Engineer: The target is cysteine dioxygenase from Psychroflexus: MKQITSLNQLLEELPKCEGNDYVQIAKNMDISPEDLSAYAHFSDQTYTRNCIMRTQNFELLLLCWNKGQKTSIHSHDGEECWVYLAEGKLREKRFKESADSIEKIDDTKMSQSRLSYMNDHMGYHSLENIADDKSMSLHLYVSPIDECKVYDEEEKMFKDKNLKYYSYEGKILDN

The starting design is a 63-residue minibinder: MSILLTPEEVEALTREEFAEYMRKRIEENAESIKKFGLTPEEALEFFFPNAEKEQYLKYFVEQ

In silico complex, binder last:
Amino acid sequence: MKQITSLNQLLEELPKCEGNDYVQIAKNMDISPEDLSAYAHFSDQTYTRNCIMRTQNFELLLLCWNKGQKTSIHSHDGEECWVYLAEGKLREKRFKESADSIEKIDDTKMSQSRLSYMNDHMGYHSLENIADDKSMSLHLYVSPIDECKVYDEEEKMFKDKNLKYYSYEGKILDN
Amino acid sequence: MSILLTPEEVEALTREEFAEYMRKRIEENAESIKKFGLTPEEALEFFFPNAEKEQYLKYFVEQ
């Protein structure tokens, strides 16, 4: 598989992918933050999920993070996700559920261009922007997810959450 | 509940228990291995991101 060095190249190749092609795409990404500018929408309220492309087989999102923004501890709706850190620094914590508690099983800092993989057999995870400024990450789901389970810290239990996009194909949505 | 263990729980396993743990973890991910045609090294990298490769790789090859 050839190196994927631009967003346009990634968007040409992803619709052609089957099976191992997705792995080769994920492993060979080297996309500069400048290529992502049309989709890079930040919010002071929370990190944003910006859908770049969605098909029945995959979705490619850009997540944009102001300083200190983080996800809840969550699942991936039985699907597969590769996370590519395009800019900044993220901290990924992984958790397992035991009886009536959650336990941390991993705590890793991601540098730029680092790739991470997650499926529900590996437990749950959270991501946090630990850079002194903005971070951006590409999330490739094979297949798309529209909901997941998120851990409610106050009630100490997982709850269903519907996932929403902040922007779609570069256009901020009215939500 | 889940067969996934914490690092402390893994460290406490006997050699035989660890071998069985690895067999179950690989079986649990068998659909993903097939779906994406993962090599042993790729599967180890993705499913066990902090593992010391030499200790774990043999279980993927021997299966």

Where do they meet?

Analyst: Mostly on the target's strands and the helices beside them. Every structure and change in binding here is a computational prediction, not an observation. The binder's F36, F46 and F47 lie against a largely hydrophobic surface that includes the target's Y22, V23, W82 and Y117. Nearer the binder's N-terminus, L4 rests on the target's I105 and M122, and E9 forms a salt bridge with the target's K96.

Engineer: The first candidate has E to L at position 28, G to F at position 37 and E to R at position 42. How does it fare?

Analyst: Predicted affinity is much lower, and no reliable binding pose emerges. In the parent sequence, meaning the best design so far, E28 touches the target's H121, G37 makes a backbone hydrogen bond to its N20, and E42 pairs with its K27. Arginine could repel that lysine, and phenylalanine could strain the glycine's loop, but the effects cannot be separated.

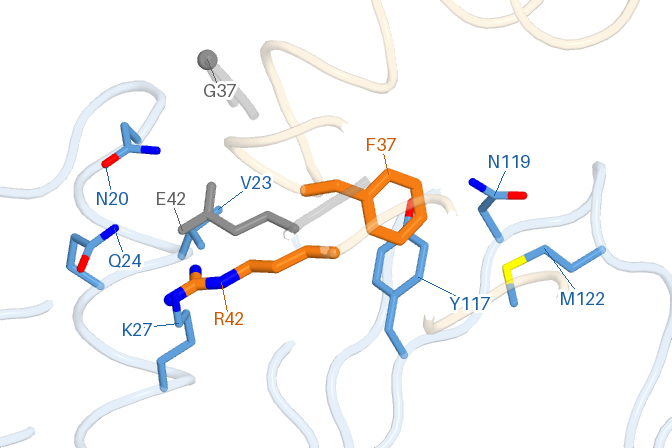
E to R at position 42 and G to F at position 37 are overlaid on the parent's pose near the target's N20, Q24 and K27, with old side chains gray, new ones orange and target residues blue. These views use one predicted model apiece and draw its polar contacts as dashes; a bond that most other predictions lack is treated as absent in the text.

Engineer: What about R to N at position 25, E to L at position 28 and F to Y at position 47?

Analyst: Again predicted affinity is far lower, with no dependable pose. The parent's R25 hydrogen-bonds to the backbone of the target's H121, which a shorter asparagine might not reach, and F47 lies against the target's Y117. Both candidates share leucine at 28, but neither tests it alone.

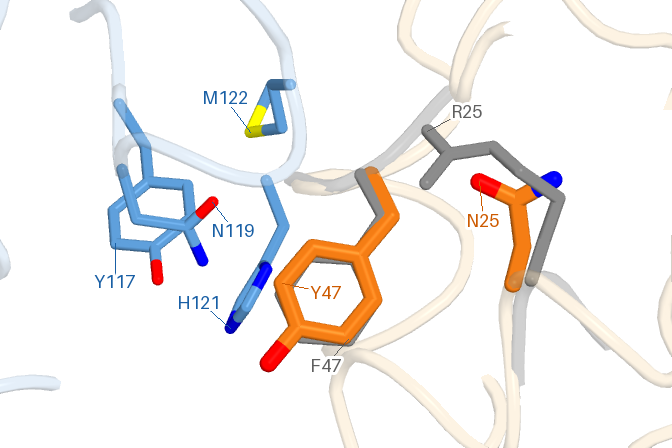
F to Y at position 47 and R to N at position 25 appear with the target's Y117, H121 and M122.

Engineer: And F to I at position 47 by itself?

Analyst: Predicted affinity is higher. In the binder's third helix, isoleucine keeps the contact with the target's Y117, adds one with M122, and makes a backbone hydrogen bond to R94. The binder's S32 and F36 also reach Y117 now, although T6 loses some packing. A compact, branched side chain may let the surfaces settle together better. This becomes the parent sequence.

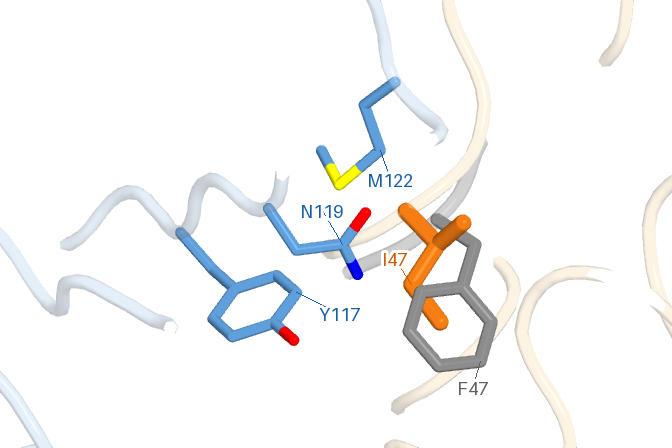
F to I at position 47 is shown beside the target's Y117, N119 and M122.

Engineer: What does L to E at position 4 do?

Analyst: It gives a much lower predicted affinity. The leucine, in the binder's opening loop, nestles against the target's K96, I105 and M122. Glutamate gains a salt bridge with the target's R94 but gives up packing with K96 and M122, and the binder's R25, N29 and S32 lose hydrogen bonds. The new charge pair apparently cannot replace a hydrophobic fit.

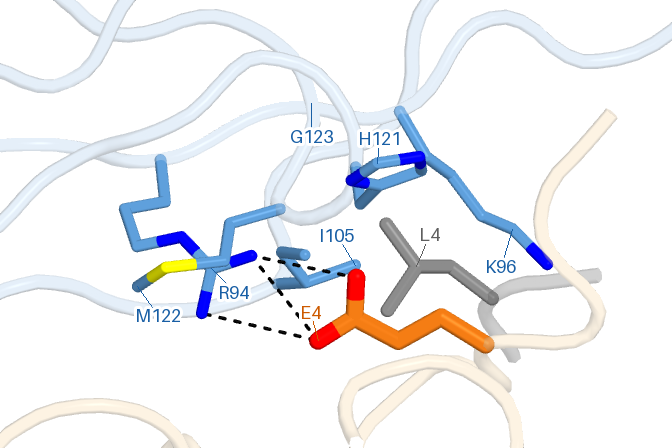
L to E at position 4 sits among the target's R94, K96, I105 and M122.

Engineer: How about F to L at position 46?

Analyst: Predicted affinity is about the same. Leucine still meets the target's W82 and L115, but loses the ring's contact with Y117, and a few contacts elsewhere lapse. An aromatic ring seems optional at this spot in the third helix. The parent keeps phenylalanine.

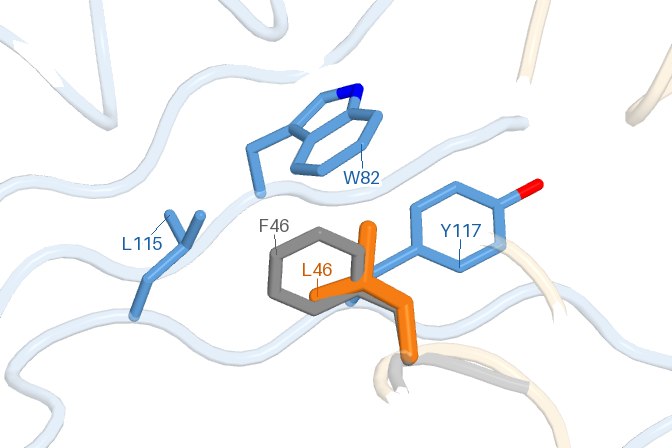
F to L at position 46 faces the target's W82, L115 and Y117.

Engineer: Take P to T at position 49.

Analyst: Here predicted affinity is higher, and threonine is carried forward. Both residues lie against the target's D106, while the binder's R25 and I47 each lose a hydrogen bond, so the contacts do not explain the gain. Removing proline's backbone constraint may suit this loop.

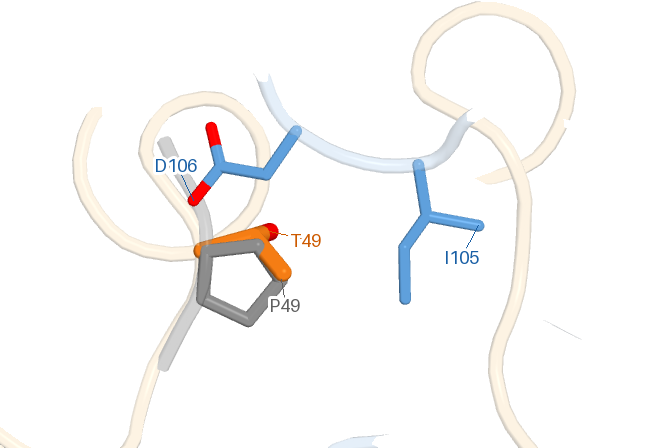
P to T at position 49 lies next to the target's I105 and D106.

Engineer: What happens with L to K at position 5, E to Y at position 28 and E to D at position 42?

Analyst: The combination has a higher predicted affinity and becomes the parent sequence. Position 5 only grazes the target's K96 and I105 either way, and tyrosine at 28 touches its H121 less than glutamate does. Aspartate preserves the salt bridge with the target's K27. Elsewhere, the backbones of the binder's F46 and I47 gain hydrogen bonds to R94, while its K35 trades a salt bridge with E80 for packing. No single substitution can take the credit.

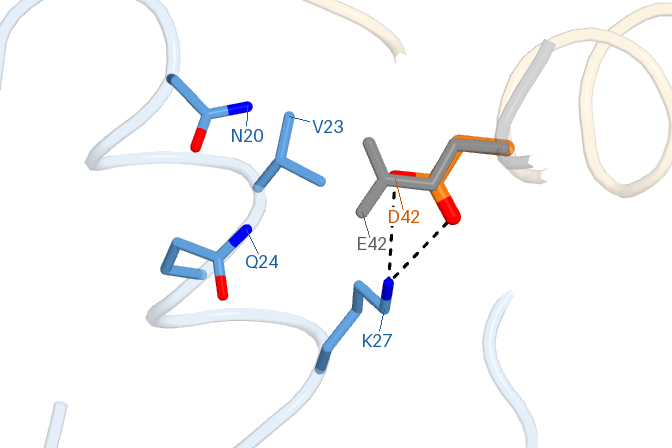
E to D at position 42 is drawn with the target's V23, Q24 and K27.

Engineer: And I to S at position 47?

Analyst: Predicted affinity is sharply lower. Serine still touches the target's M122, but loses the packing with Y117 and the backbone bond to R94. The binder's second helix rearranges its contacts too, with N29 and S32 losing their usual partners. Given the results for phenylalanine and isoleucine, this position seems to need hydrophobic bulk of the right shape.

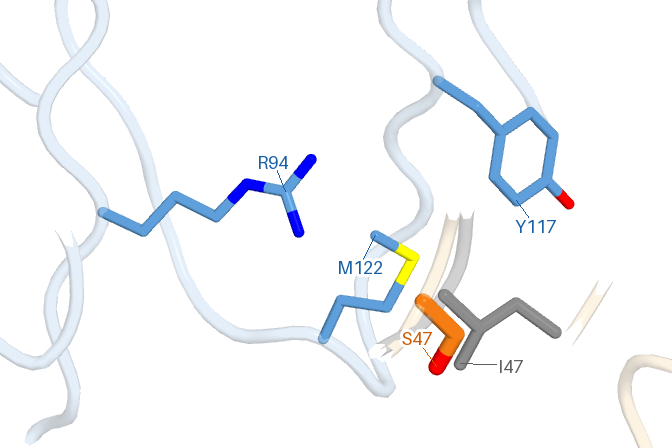
I to S at position 47 appears with the target's R94, Y117 and M122.

Engineer: Does N to S at position 50 matter?

Analyst: Predicted affinity is essentially unchanged, so asparagine stays. In the binder's fourth helix, it hydrogen-bonds to the target's D106 and T108. Serine keeps the backbone and side-chain bonds to D106, which suggests that the T108 bond is dispensable.

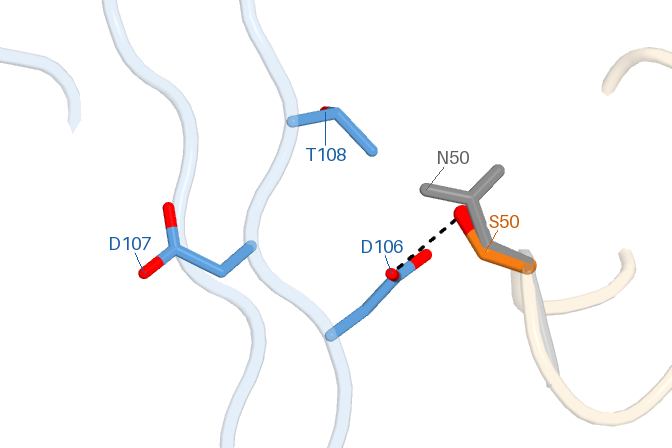
N to S at position 50 is shown near the target's D106, D107 and T108.

Engineer: Then N to R at position 50?

Analyst: That also leaves predicted affinity about level, and is not kept. Arginine forms no salt bridge despite the nearby aspartates, and only its backbone bond to the target's D106 remains. All three residues share that bond, so side-chain identity appears to matter little.

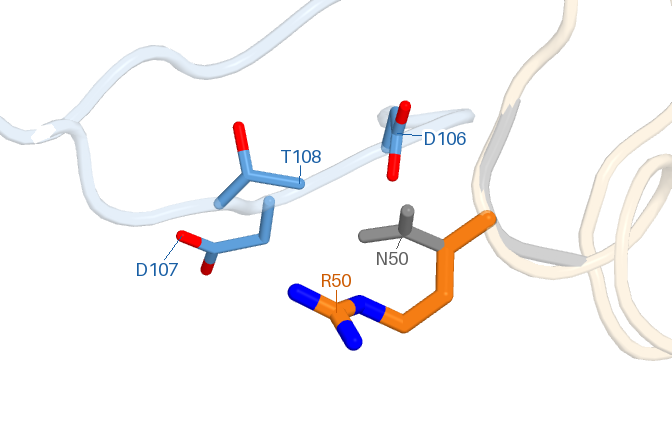
N to R at position 50 is shown beside the target's D106, D107 and T108.

Engineer: What of G to A at position 37?

Analyst: There is no clear change in predicted affinity. The backbone hydrogen bond to the target's N20 survives, so the loop seems to accept a methyl group, though that says little about a large ring. Glycine remains.

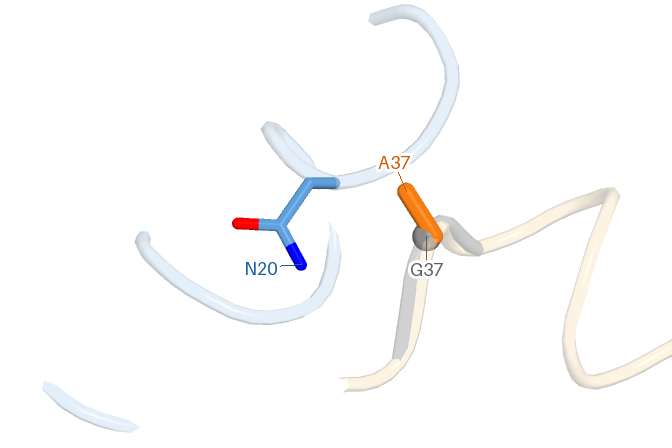
G to A at position 37 lies by the target's N20.

Engineer: How does Y to H at position 28 compare?

Analyst: Predicted affinity is similar. Either ring merely brushes the target's H121 from the binder's second helix, so there is probably little to gain or lose between them. The parent keeps tyrosine.

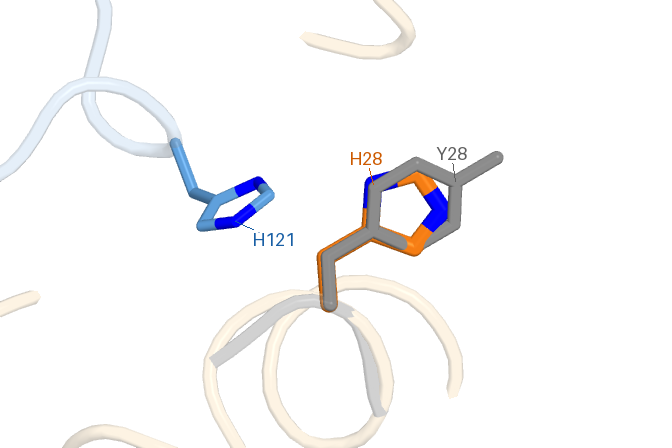
Y to H at position 28 is drawn with the target's H121.

Engineer: And F to Y at position 46?

Analyst: Predicted affinity hardly moves. Tyrosine keeps the contacts with the target's W82, L115, Y117 and R94, and also reaches K27. There seems to be room for the hydroxyl but no reward for it, and phenylalanine stays.

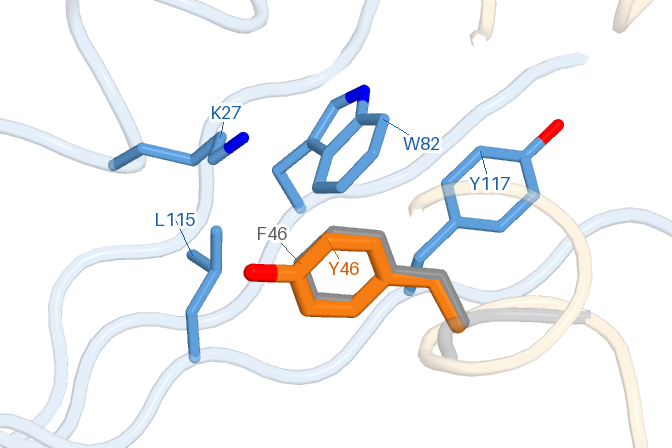
F to Y at position 46 sits among the target's K27, W82, L115 and Y117.

Engineer: What follows from E to P at position 9?

Analyst: A far lower predicted affinity. The salt bridge to the target's K96 disappears, and proline makes no lasting contact. The binder's L4 also loses its backbone bond to K96 and its packing with I105, and T6 leaves the target's E103. Proline may distort the first helix as well as remove a charge, so either could loosen this region.

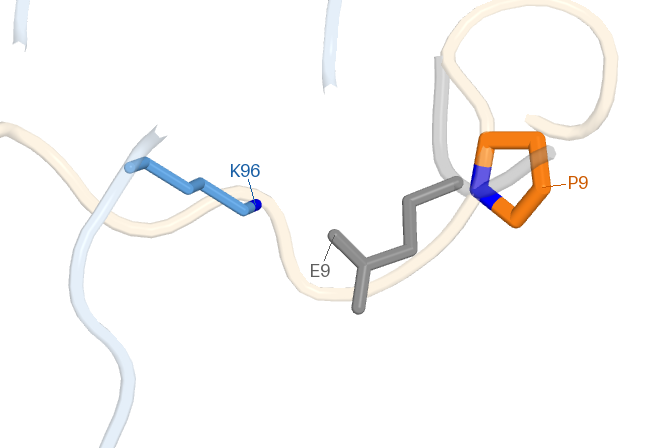
E to P at position 9 appears opposite the target's K96.

Engineer: What about M to L at position 1?

Analyst: Predicted affinity stays much the same. Methionine touches the target's S98, whereas leucine finds no stable partner, and the binder's F46 loses its backbone bond to R94. The terminal contact looks peripheral. Methionine is retained.

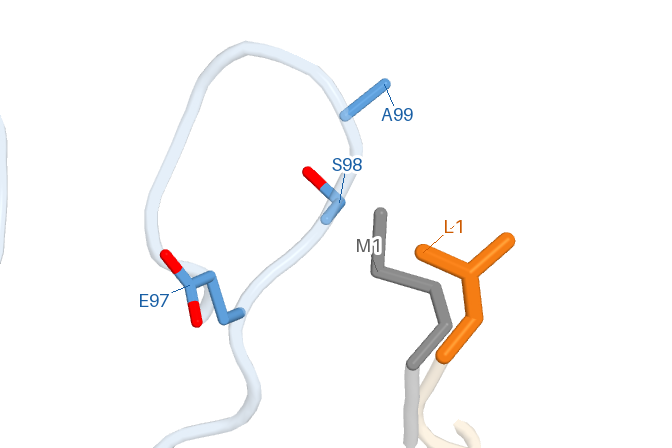
M to L at position 1 is shown near the target's E97, S98 and A99.

Engineer: Consider E to R at position 9, S to A at position 32 and F to L at position 46.

Analyst: Together they make predicted affinity much lower. Arginine puts a positive charge where glutamate pairs with the target's K96, and the binder's L4 loses its packing. Alanine lacks the hydroxyl that bonds to the target's E80, Y117 and N119. Leucine keeps the packing at 46, though not the backbone bond to R94. Since it is neutral alone in an earlier parent, the other two substitutions are likelier causes, but neither is isolated.

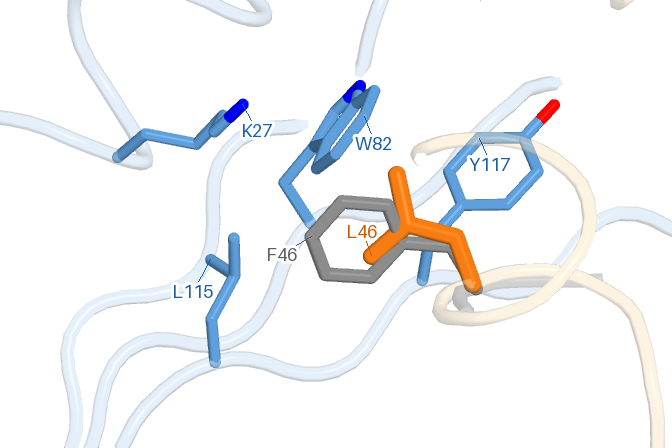
F to L at position 46 is drawn with the target's K27, W82, L115 and Y117.

Engineer: And N to Y at position 29?

Analyst: Predicted affinity is much lower. Asparagine, in the binder's second helix, hydrogen-bonds to the target's N119. Tyrosine instead lies against H121 and M122 and bonds to their backbones, while the binder's S32 loses its bonds to E80 and Y117. The larger ring probably disturbs that polar network at a cost its new contacts cannot cover.

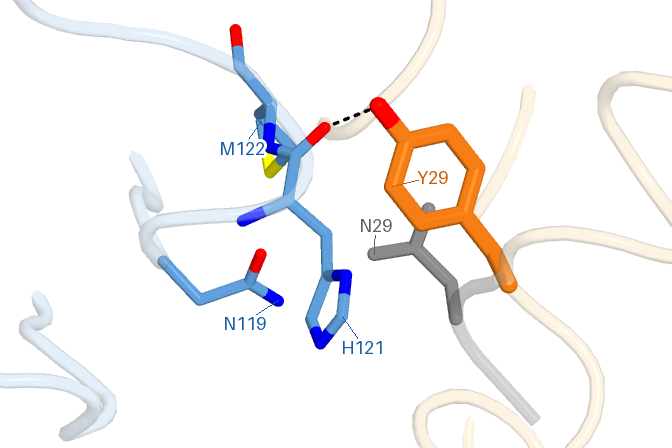
N to Y at position 29 appears with the target's N119, H121 and M122.

Engineer: Which design comes out best overall?

Analyst: The parent sequence carrying K5, Y28, D42, I47 and T49. Its predicted affinity is far higher than the starting design's, and its interface is modelled with confidence. Its sequence is: MSILKTPEEVEALTREEFAEYMRKRIEYNAESIKKFGLTPEDALEFIFTNAEKEQYLKYFVEQ

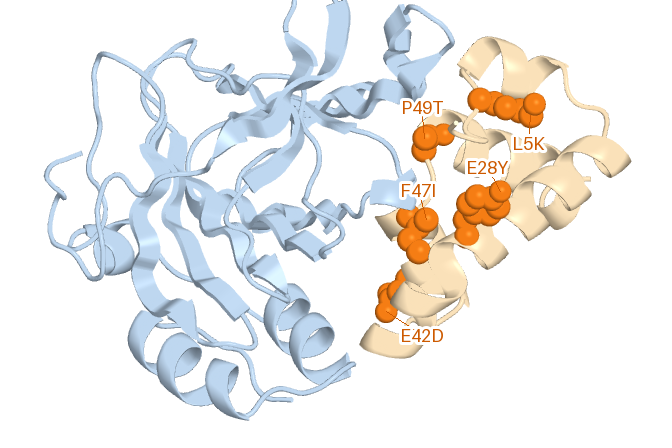
The final complex shows the target in pale blue and the binder in pale orange, with side chains that differ from the start as orange spheres.

Engineer: So what does this target want from a binder?

Analyst: The predictions favor a hydrophobic center, with isoleucine at binder position 47 against the target's Y117 and M122, and leucine at 4 against its I105 and M122. The binder's F36 packs broadly around the target's V23 and W82, though it is never varied. Position 46 accepts phenylalanine, leucine or tyrosine.

Around that center, they favor small polar residues at 29 and 32 for the target's N119, E80 and Y117, and acidic residues at 9 and 42 facing its K96 and K27, although the evidence for 32 and 42 comes only from combined substitutions. Threonine is preferred to proline at 49, while positions 1 and 50 tolerate the alternatives tried. They argue against glutamate at 4, proline at 9, a bulky ring at 29 and serine at 47, each of which also disrupts contacts elsewhere in the interface.